The target was a DUF6941 family protein from Desulfotignum.

Target sequence: MKIAKKIFTLVCDDIRLEIDGKISLMGIQDRDLVVDEIPYILPSLAIMISLEEMQTETSEINVIVKAPKVEAEQLKFVAPPDKAKDDNDAKLLVKLTPFRIKAEGEVKIQIKLPDAKKAITIHSFKIVQSDPLD

Starting minibinder sequence: MEYAIKKGNRAIYIVPKSFRKRAKKYYLKNAKKIKEEDGYTIYRYEYKGLVYKVTIYDDGFITIEELTEDEELNN

In silico complex, binder last:
Amino acid sequence: MKIAKKIFTLVCDDIRLEIDGKISLMGIQDRDLVVDEIPYILPSLAIMISLEEMQTETSEINVIVKAPKVEAEQLKFVAPPDKAKDDNDAKLLVKLTPFRIKAEGEVKIQIKLPDAKKAITIHSFKIVQSDPLD
Amino acid sequence: MEYAIKKGNRAIYIVPKSFRKRAKKYYLKNAKKIKEEDGYTIYRYEYKGLVYKVTIYDDGFITIEELTEDEELNN
């Protein structure tokens, strides 16, 4: 089941919603997340999910963040139940404060609808520990 | 309220522009006004056992954010 025709995901250090409705993204991540020690605690990790041409009638969207050796975070988004099936773009802003790193490995960002049997991975990145002599 | 260090996780839904008129009508009917500020109004909305902060701006912009189990909106 597709939630939207296009899904665009950015991971960054922080997201701020400005008073005029603009979205500020700080520290956009386009590579593996490299840390020099594990375990490590990032003060913040933020995710922007843009859903283009939404195809769902549901008022609920669950976002799941799975990281190695850490209990998954689940965040529920709710929209008014009276939205039309073909309503346009939506944005979901997730801020994890803090984001704990306990092991190297893949971080998966998933969306699950209430009626779906499985979550859909919409983005992933790796946590990699740098060589201590770097 | 208890004094505890809690996760500060936040999830904010930005209502699509095409949906804002219907969303405003829905929340005006189904949510409780908490606070009116210059340029926006904050509503408390309960849905399936959770409490959400709905912010409706004068220009029609709308955001929905889940509140933690702490205090919603500190009335």

All structures and effects on binding described here were computed, and none was measured experimentally.

The first mutant, K48Y, ranked far lower than the starting design, which served as the initial reference. Binder Lys48 had formed a salt bridge from a loop to target Glu60, a pairing that neutral tyrosine cannot reproduce. The mutant could not be placed reliably on the target, so either the lost charge or the added bulk may have been responsible.

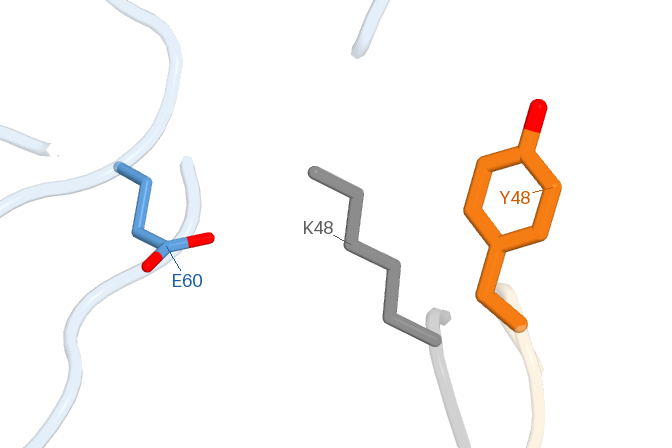
K48Y beside target Glu60, with the old side chain in gray, the new one in orange and the target in blue. These views use one predicted model apiece and draw its polar contacts as dashes; the text goes by what most predictions agree on, which may be fewer bonds.

R10Q/I12V/I14T gave a large predicted loss. All three positions lay in the binder's first strand, whose backbone had hydrogen-bonded to target Lys95, Leu93 and Lys91. Binder Ile12 had also rested on target Leu93, and binder Ile14 on target Ile23, Lys91 and Leu93. No dependable complex emerged, perhaps because the smaller valine and polar threonine covered this largely hydrophobic surface poorly.

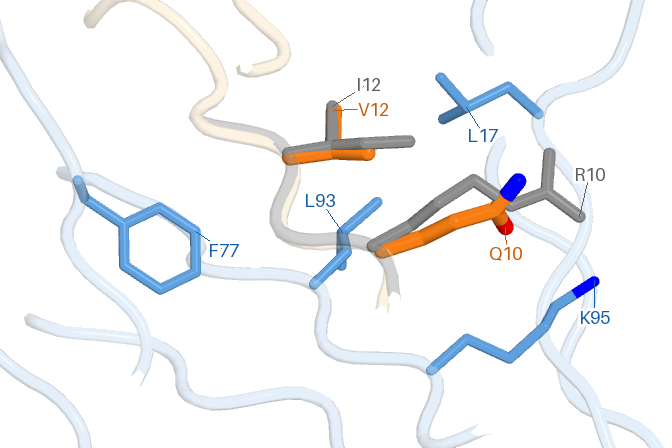
R10Q and I12V with target Leu17, Phe77, Leu93 and Lys95.

R10Y/S18V/I64L/E66Q was predicted to be severely damaging. In the reference, binder Arg10 had paired with the backbone of target Lys95, and binder Ile64 had lain against target Val78. Binder Ser18 had only grazed target Asp87, and binder Glu66 had no lasting partner. The mutant's binding mode was uncertain, and the loss could not be assigned to one edit.

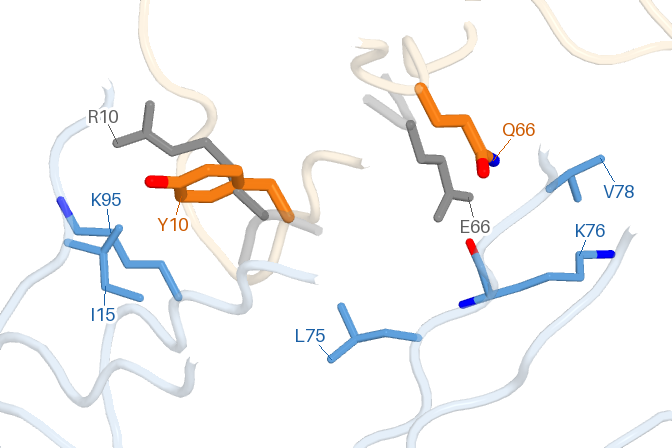
R10Y and E66Q with target Ile15, Leu75, Lys76, Val78 and Lys95.

E66Q alone produced a large predicted gain and became the reference. The new glutamine, in the binder's fifth strand, only brushed target Lys76, but contacts appeared near the binder's N-terminus: its Glu2 and Lys6 formed salt bridges with target Lys76 and Glu73, respectively, and its Ile5 met target Leu75. Removing a negative charge that had no steady partner on the target may have let the surfaces settle together. The previous loss therefore probably involved at least one of the three accompanying edits.

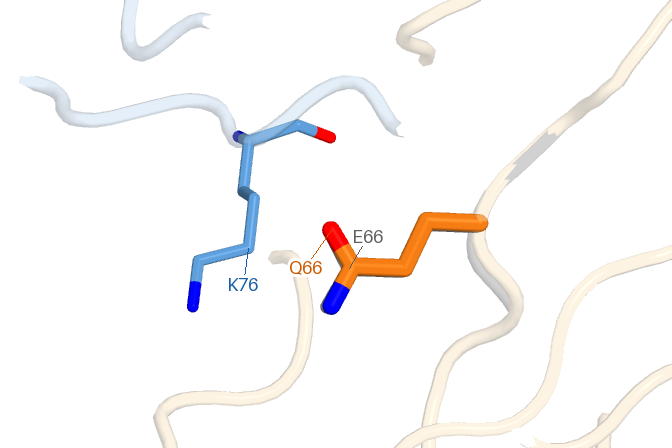
E66Q beside target Lys76.

Y3D/R10W/F19Y ranked far below this reference. Binder Trp10 kept the strand pairing and added side-chain contacts with target Ile15, Leu93 and Lys95. In the binder's helix, Tyr19 hydrogen-bonded to the backbone of target Pro81, Asp82 and Lys83, but gave up the phenylalanine's contact with target Asp87. Binder Asp3 lost the tyrosine's faint contact with target Gln74, and the recently acquired N-terminal interactions disappeared. Extra local contacts thus did not ensure a better interface overall.

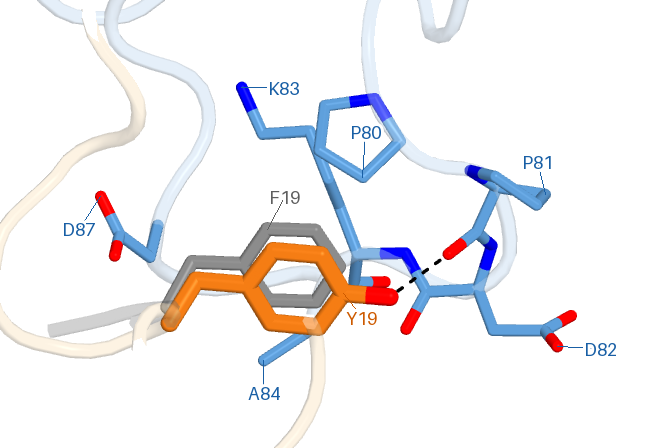
F19Y with target Pro80, Pro81, Asp82, Lys83, Ala84 and Asp87.

F19R/F61T/T68S was predicted to be advantageous, and all three edits were carried forward. Where binder Phe19 had simply leaned on the target loop, arginine formed a salt bridge with target Asp82, hydrogen-bonded to the backbone of target Pro80 and retained contact with target Asp87. A positive side chain plausibly suited this acidic patch, although the edit was not isolated. Binder Thr61 surrendered most of the phenylalanine's packing against target Leu17 and Gly21, while position 68 stayed out of the interface. Binder Gln66 also gained a hydrogen bond to the backbone of target Lys76.

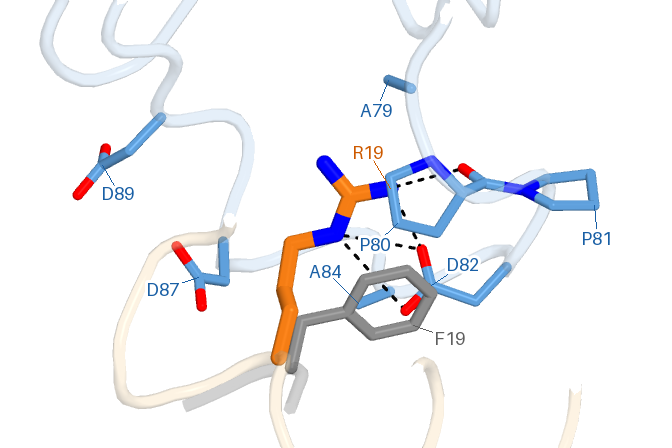
F19R with the target loop around Pro80, Asp82, Asp87 and Asp89.

A large predicted loss followed A11P/I12R/I64L, for which no credible complex was obtained. Binder Ala11 had fitted against target Leu75 and Phe77, binder Ile12 against target Leu93, and binder Ile64, in this reference, against target Pro80. Proline lacks an amide hydrogen and tends to distort strands, while arginine put a charge at a hydrophobic contact. Either could have disrupted the pairing between the chains.

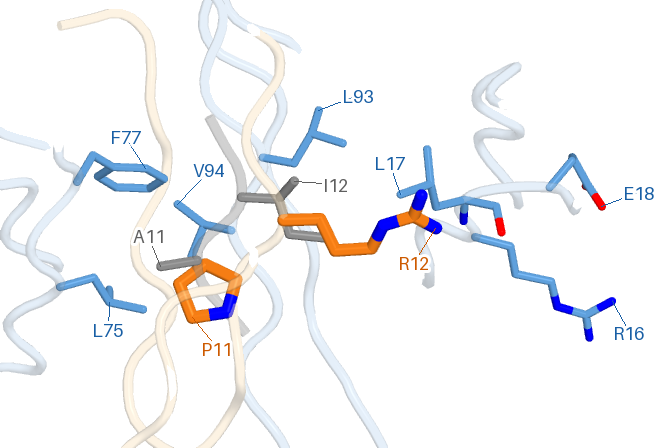
A11P and I12R, overlaid on the reference pose, with target Leu17, Leu75, Phe77 and Leu93.

Y3S/Y47M/T63M was predicted to be tolerated, ranking about level with the reference, which was retained. In the binder's third strand, Met47 preserved the tyrosine's packing against target Glu60 and Val78 but not its hydrogen bond to the glutamate. Binder Met63 reached target Gly21 as well as Leu17, whereas binder Ser3 lost contact with target Gln74. The lost interactions were apparently either minor or offset by the added packing.

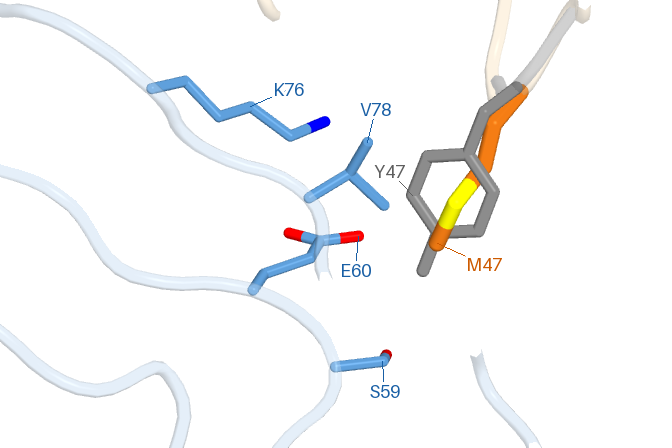
Y47M with target Ser59, Glu60, Lys76 and Val78.

M1S ranked lower and was not kept. Neither residue at the binder's first position engaged the target steadily, so direct contacts did not explain the result. The nearby loop did rearrange its interactions: binder Ile5 left target Leu75, binder Lys7 replaced Lys6 as the partner of target Glu73, and binder Gly8 paired with the backbone of target Thr97.

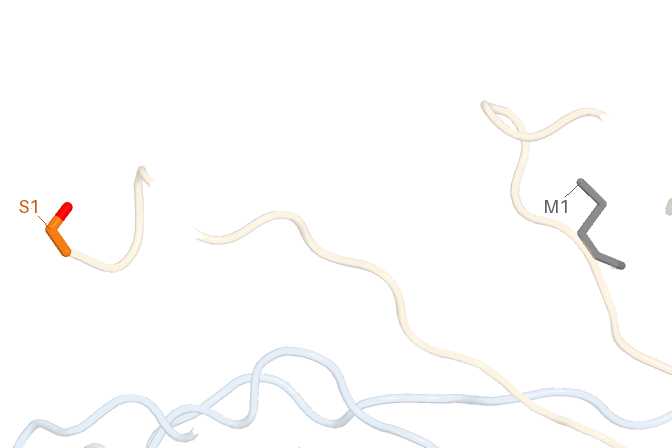
M1S, with the old binder overlaid on the new pose and no target residue near enough to draw.

The single edit R19Y was predicted to be strongly damaging. Tyrosine lay broadly across the target loop and hydrogen-bonded to the backbone of its Pro81, Asp82 and Lys83. However, the arginine's salt bridge to target Asp82 and hydrogen bond to target Pro80 were gone, as were the contacts of binder Ile5 and Lys6. This direct comparison suggested that complementing the loop's charge was worth more than the packing and hydrogen bonds of a neutral ring.

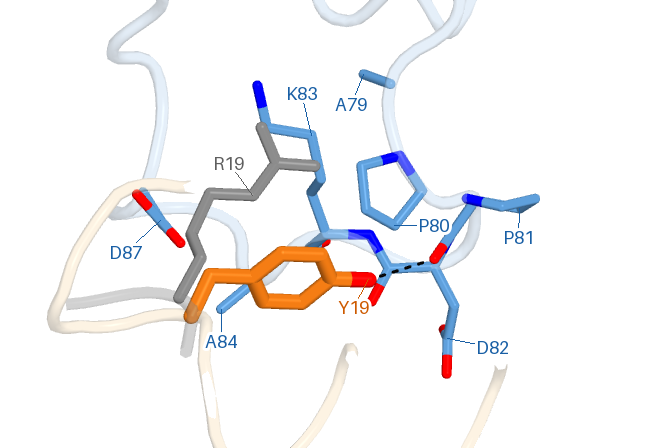
R19Y with target Pro80, Pro81, Asp82, Lys83 and Asp87.

N9S/A11D/A23Y/Y57A ranked far lower and had no well-defined placement on the target. Binder Asn9 had hydrogen-bonded to target Glu73 and the backbone of Thr97, links that serine might be too short to preserve. Binder Ala11 had faced target Leu75 and Phe77, an unfavorable setting for aspartate, and binder Ala23 had sat against target Pro80, possibly with little room for a ring. Truncating binder Tyr57 removed the side chain that had covered target Ile19, Asp20 and Gly21. Any of these could have contributed.

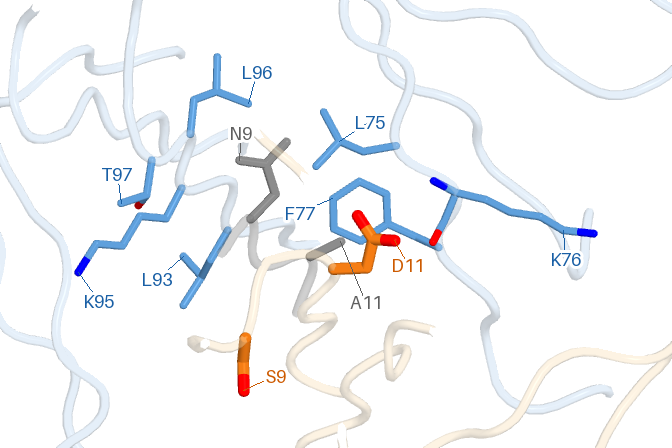
N9S and A11D, overlaid on the reference pose, with target Leu75, Phe77, Leu96 and Thr97.

For N9H/R10D/A23L, the predicted loss was large. Binder His9 retained the asparagine's hydrogen bonds, and binder Asp10 kept its backbone pairing with target Lys95 but lost the arginine's packing there. Despite its greater size, binder Leu23 made less contact with target Pro80 than alanine had, and binder Tyr13, Val15 and Arg19 all lost interactions with that proline. Leucine may have shifted the helix against the target loop, and new contacts from binder Pro16 and Tyr26 evidently did not compensate.

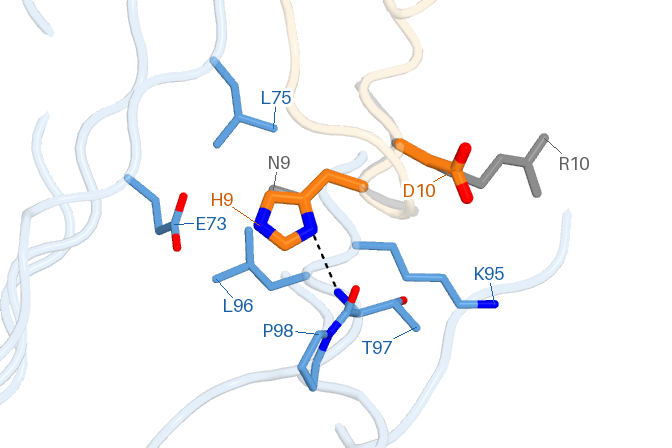
N9H and R10D with target Glu73, Lys95, Leu96 and Thr97.

I12V/Y26M/Y57K was predicted to be highly damaging. The edits shortened binder Ile12 beside target Leu93 and removed two binder rings, Tyr26 from target Pro81 and Tyr57 from the target turn spanning Ile19 to Gly21. Reduced packing at separate sites was a plausible cause, but the modelled complex was too uncertain to confirm it.

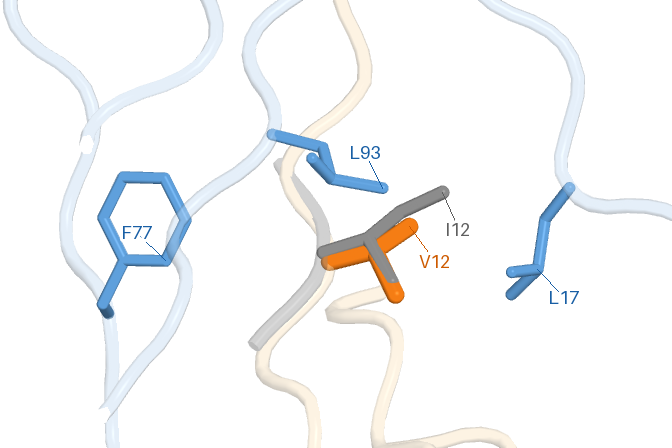
I12V with target Leu17, Phe77 and Leu93.

Y3F/I5K/Y27Q/Y52Q ranked lower than the reference. Binder positions 3 and 5 lost their contacts with target Gln74 and Leu75, respectively. Binder Gln27 still lay against target Pro80, whereas binder Gln52 exchanged the tyrosine's packing against target Val78 for a hydrogen bond to its backbone. Hydrogen bonds from binder Arg19 and Tyr47 were also lost. Poorer coverage of the target's nonpolar side chains may have contributed, although the four effects could not be separated.

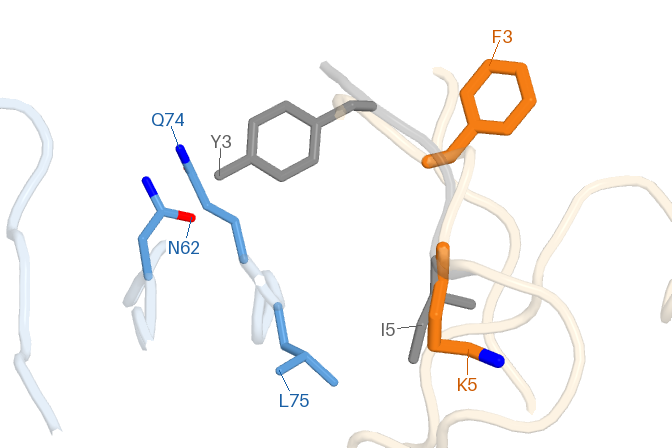
Y3F and I5K with target Asn62, Gln74 and Leu75.

E2D/Y3G/A11S incurred a large predicted loss and yielded no reliable binding mode. Binder Glu2 had formed a salt bridge with target Lys76, and binder Tyr3 had contacted target Gln74, so a shorter acid and a flexible glycine could have loosened this segment. Serine at binder position 11 also introduced a hydroxyl where alanine had met target Leu75 and Phe77, neither of whose side chains can form an ordinary hydrogen bond.

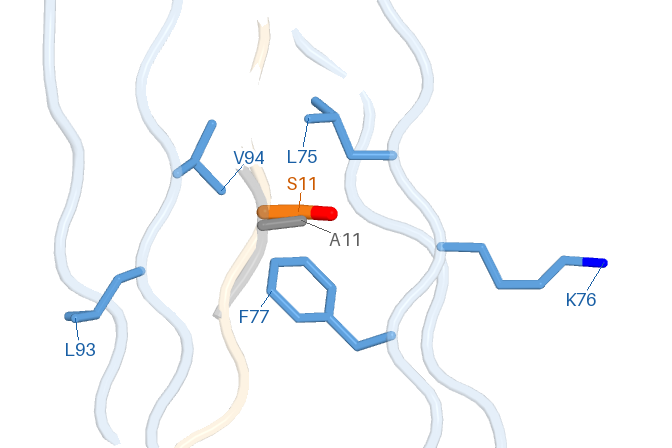
A11S with target Leu75, Lys76, Phe77, Leu93 and Val94.

I5F/S18D/Y40H fell far below the reference in rank, and its position on the target was unresolved. Binder Ser18 had hydrogen-bonded to target Asp87, which an aspartate would be expected to repel. Phenylalanine might also have fitted poorly where binder Ile5 had met target Leu75. Binder Tyr40 had made only marginal contact with target Ile19.

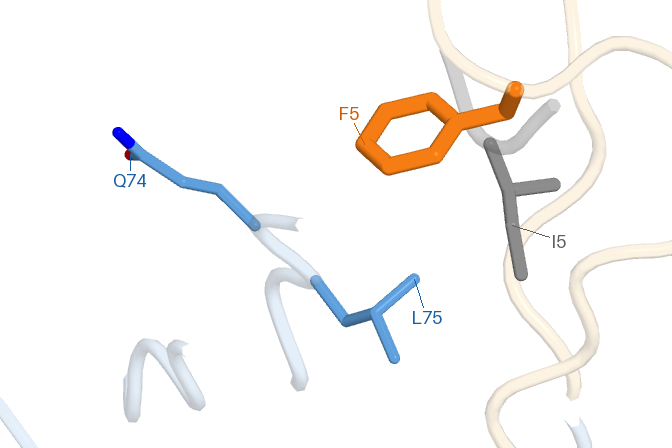
I5F with target Gln74 and Leu75.

Y13L/L50E/D59S/Q66Y brought a predicted gain and became the reference. Binder Leu13 kept the tyrosine's contacts with target Ala79 and Leu92 and reached Phe77, while relinquishing target Pro80, Asp89 and Ala90. Binder Glu50 formed a salt bridge with target Lys76 where leucine had lacked a steady partner, and binder Tyr66 lay against the same lysine in place of the glutamine's hydrogen bond. Binder Ser59 hydrogen-bonded to the backbone of target Asp20, possibly also relieving repulsion between two aspartates. No edit could be credited alone. Binder Ile5 and Lys6 lost their contacts, which suggested that these were dispensable.

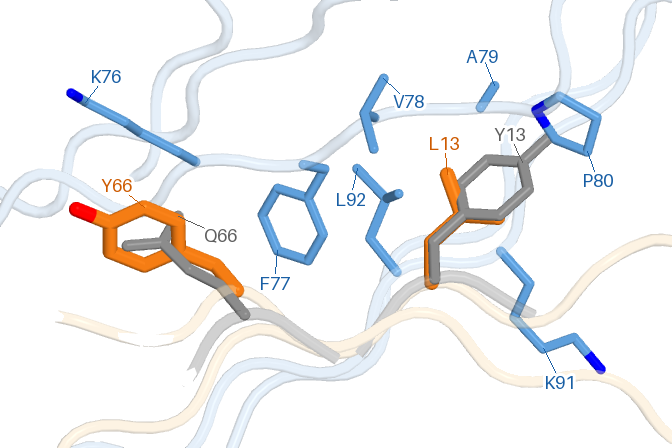
Y13L and Q66Y with target Lys76, Phe77, Ala79, Pro80 and Leu92.

This mutant was the best design overall. It carried Y13L/F19R/L50E/D59S/F61T/E66Y/T68S relative to the starting design, ranked far higher than it and had a confidently predicted interface.

Final sequence: MEYAIKKGNRAILIVPKSRRKRAKKYYLKNAKKIKEEDGYTIYRYEYKGEVYKVTIYDSGTITIEYLSEDEELNN

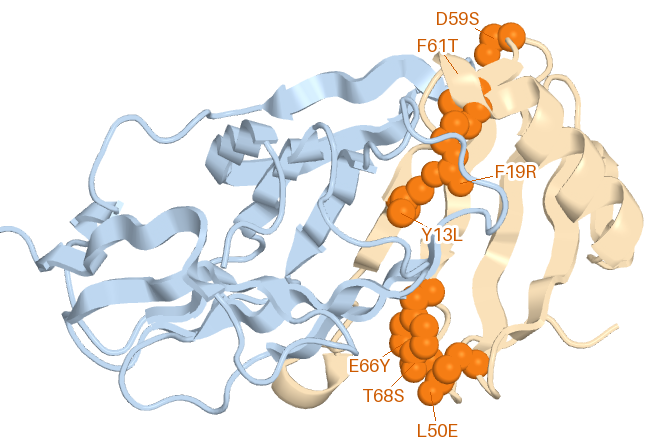
The final complex, with the target in pale blue, the binder in pale orange and side chains that differ from the start as orange spheres.

Taken together, the predictions favored a binder whose first strand paired with the target backbone at Lys91, Leu93 and Lys95, with binder Asn9 hydrogen-bonding just ahead of it. The favored strand was nonpolar from position 11 to 14: a small alanine against target Leu75 and Phe77, isoleucines at 12 and 14 over target Leu93, and leucine at 13 against target Phe77 and Leu92. Every mutant that altered binder Arg10, Ala11, Ile12 or Ile14 ranked far lower, although each carried several edits.

In the binder's helix, the predictions favored a small residue at 23 against target Pro80, flanked by tyrosines at 26 and 27, and serine at 18 beside target Asp87. Arginine was clearly preferred to tyrosine at 19, though in the final complex it retained only its hydrogen bond to target Pro80, leaving the role of its salt bridge uncertain. Elsewhere, the best design matched target Glu60 with binder Lys48, met target Lys76 with binder Glu50 and a neutral residue at 66, and covered target Val78 and Ile19 with binder Tyr52 and Tyr57, respectively. Single edits argued against tyrosine at binder positions 19 and 48, glutamate at 66 and, for unclear reasons, serine at 1. Combined edits argued more tentatively against proline or polar residues in the nonpolar stretch of the strand, bulk at 23 and an acid at 18.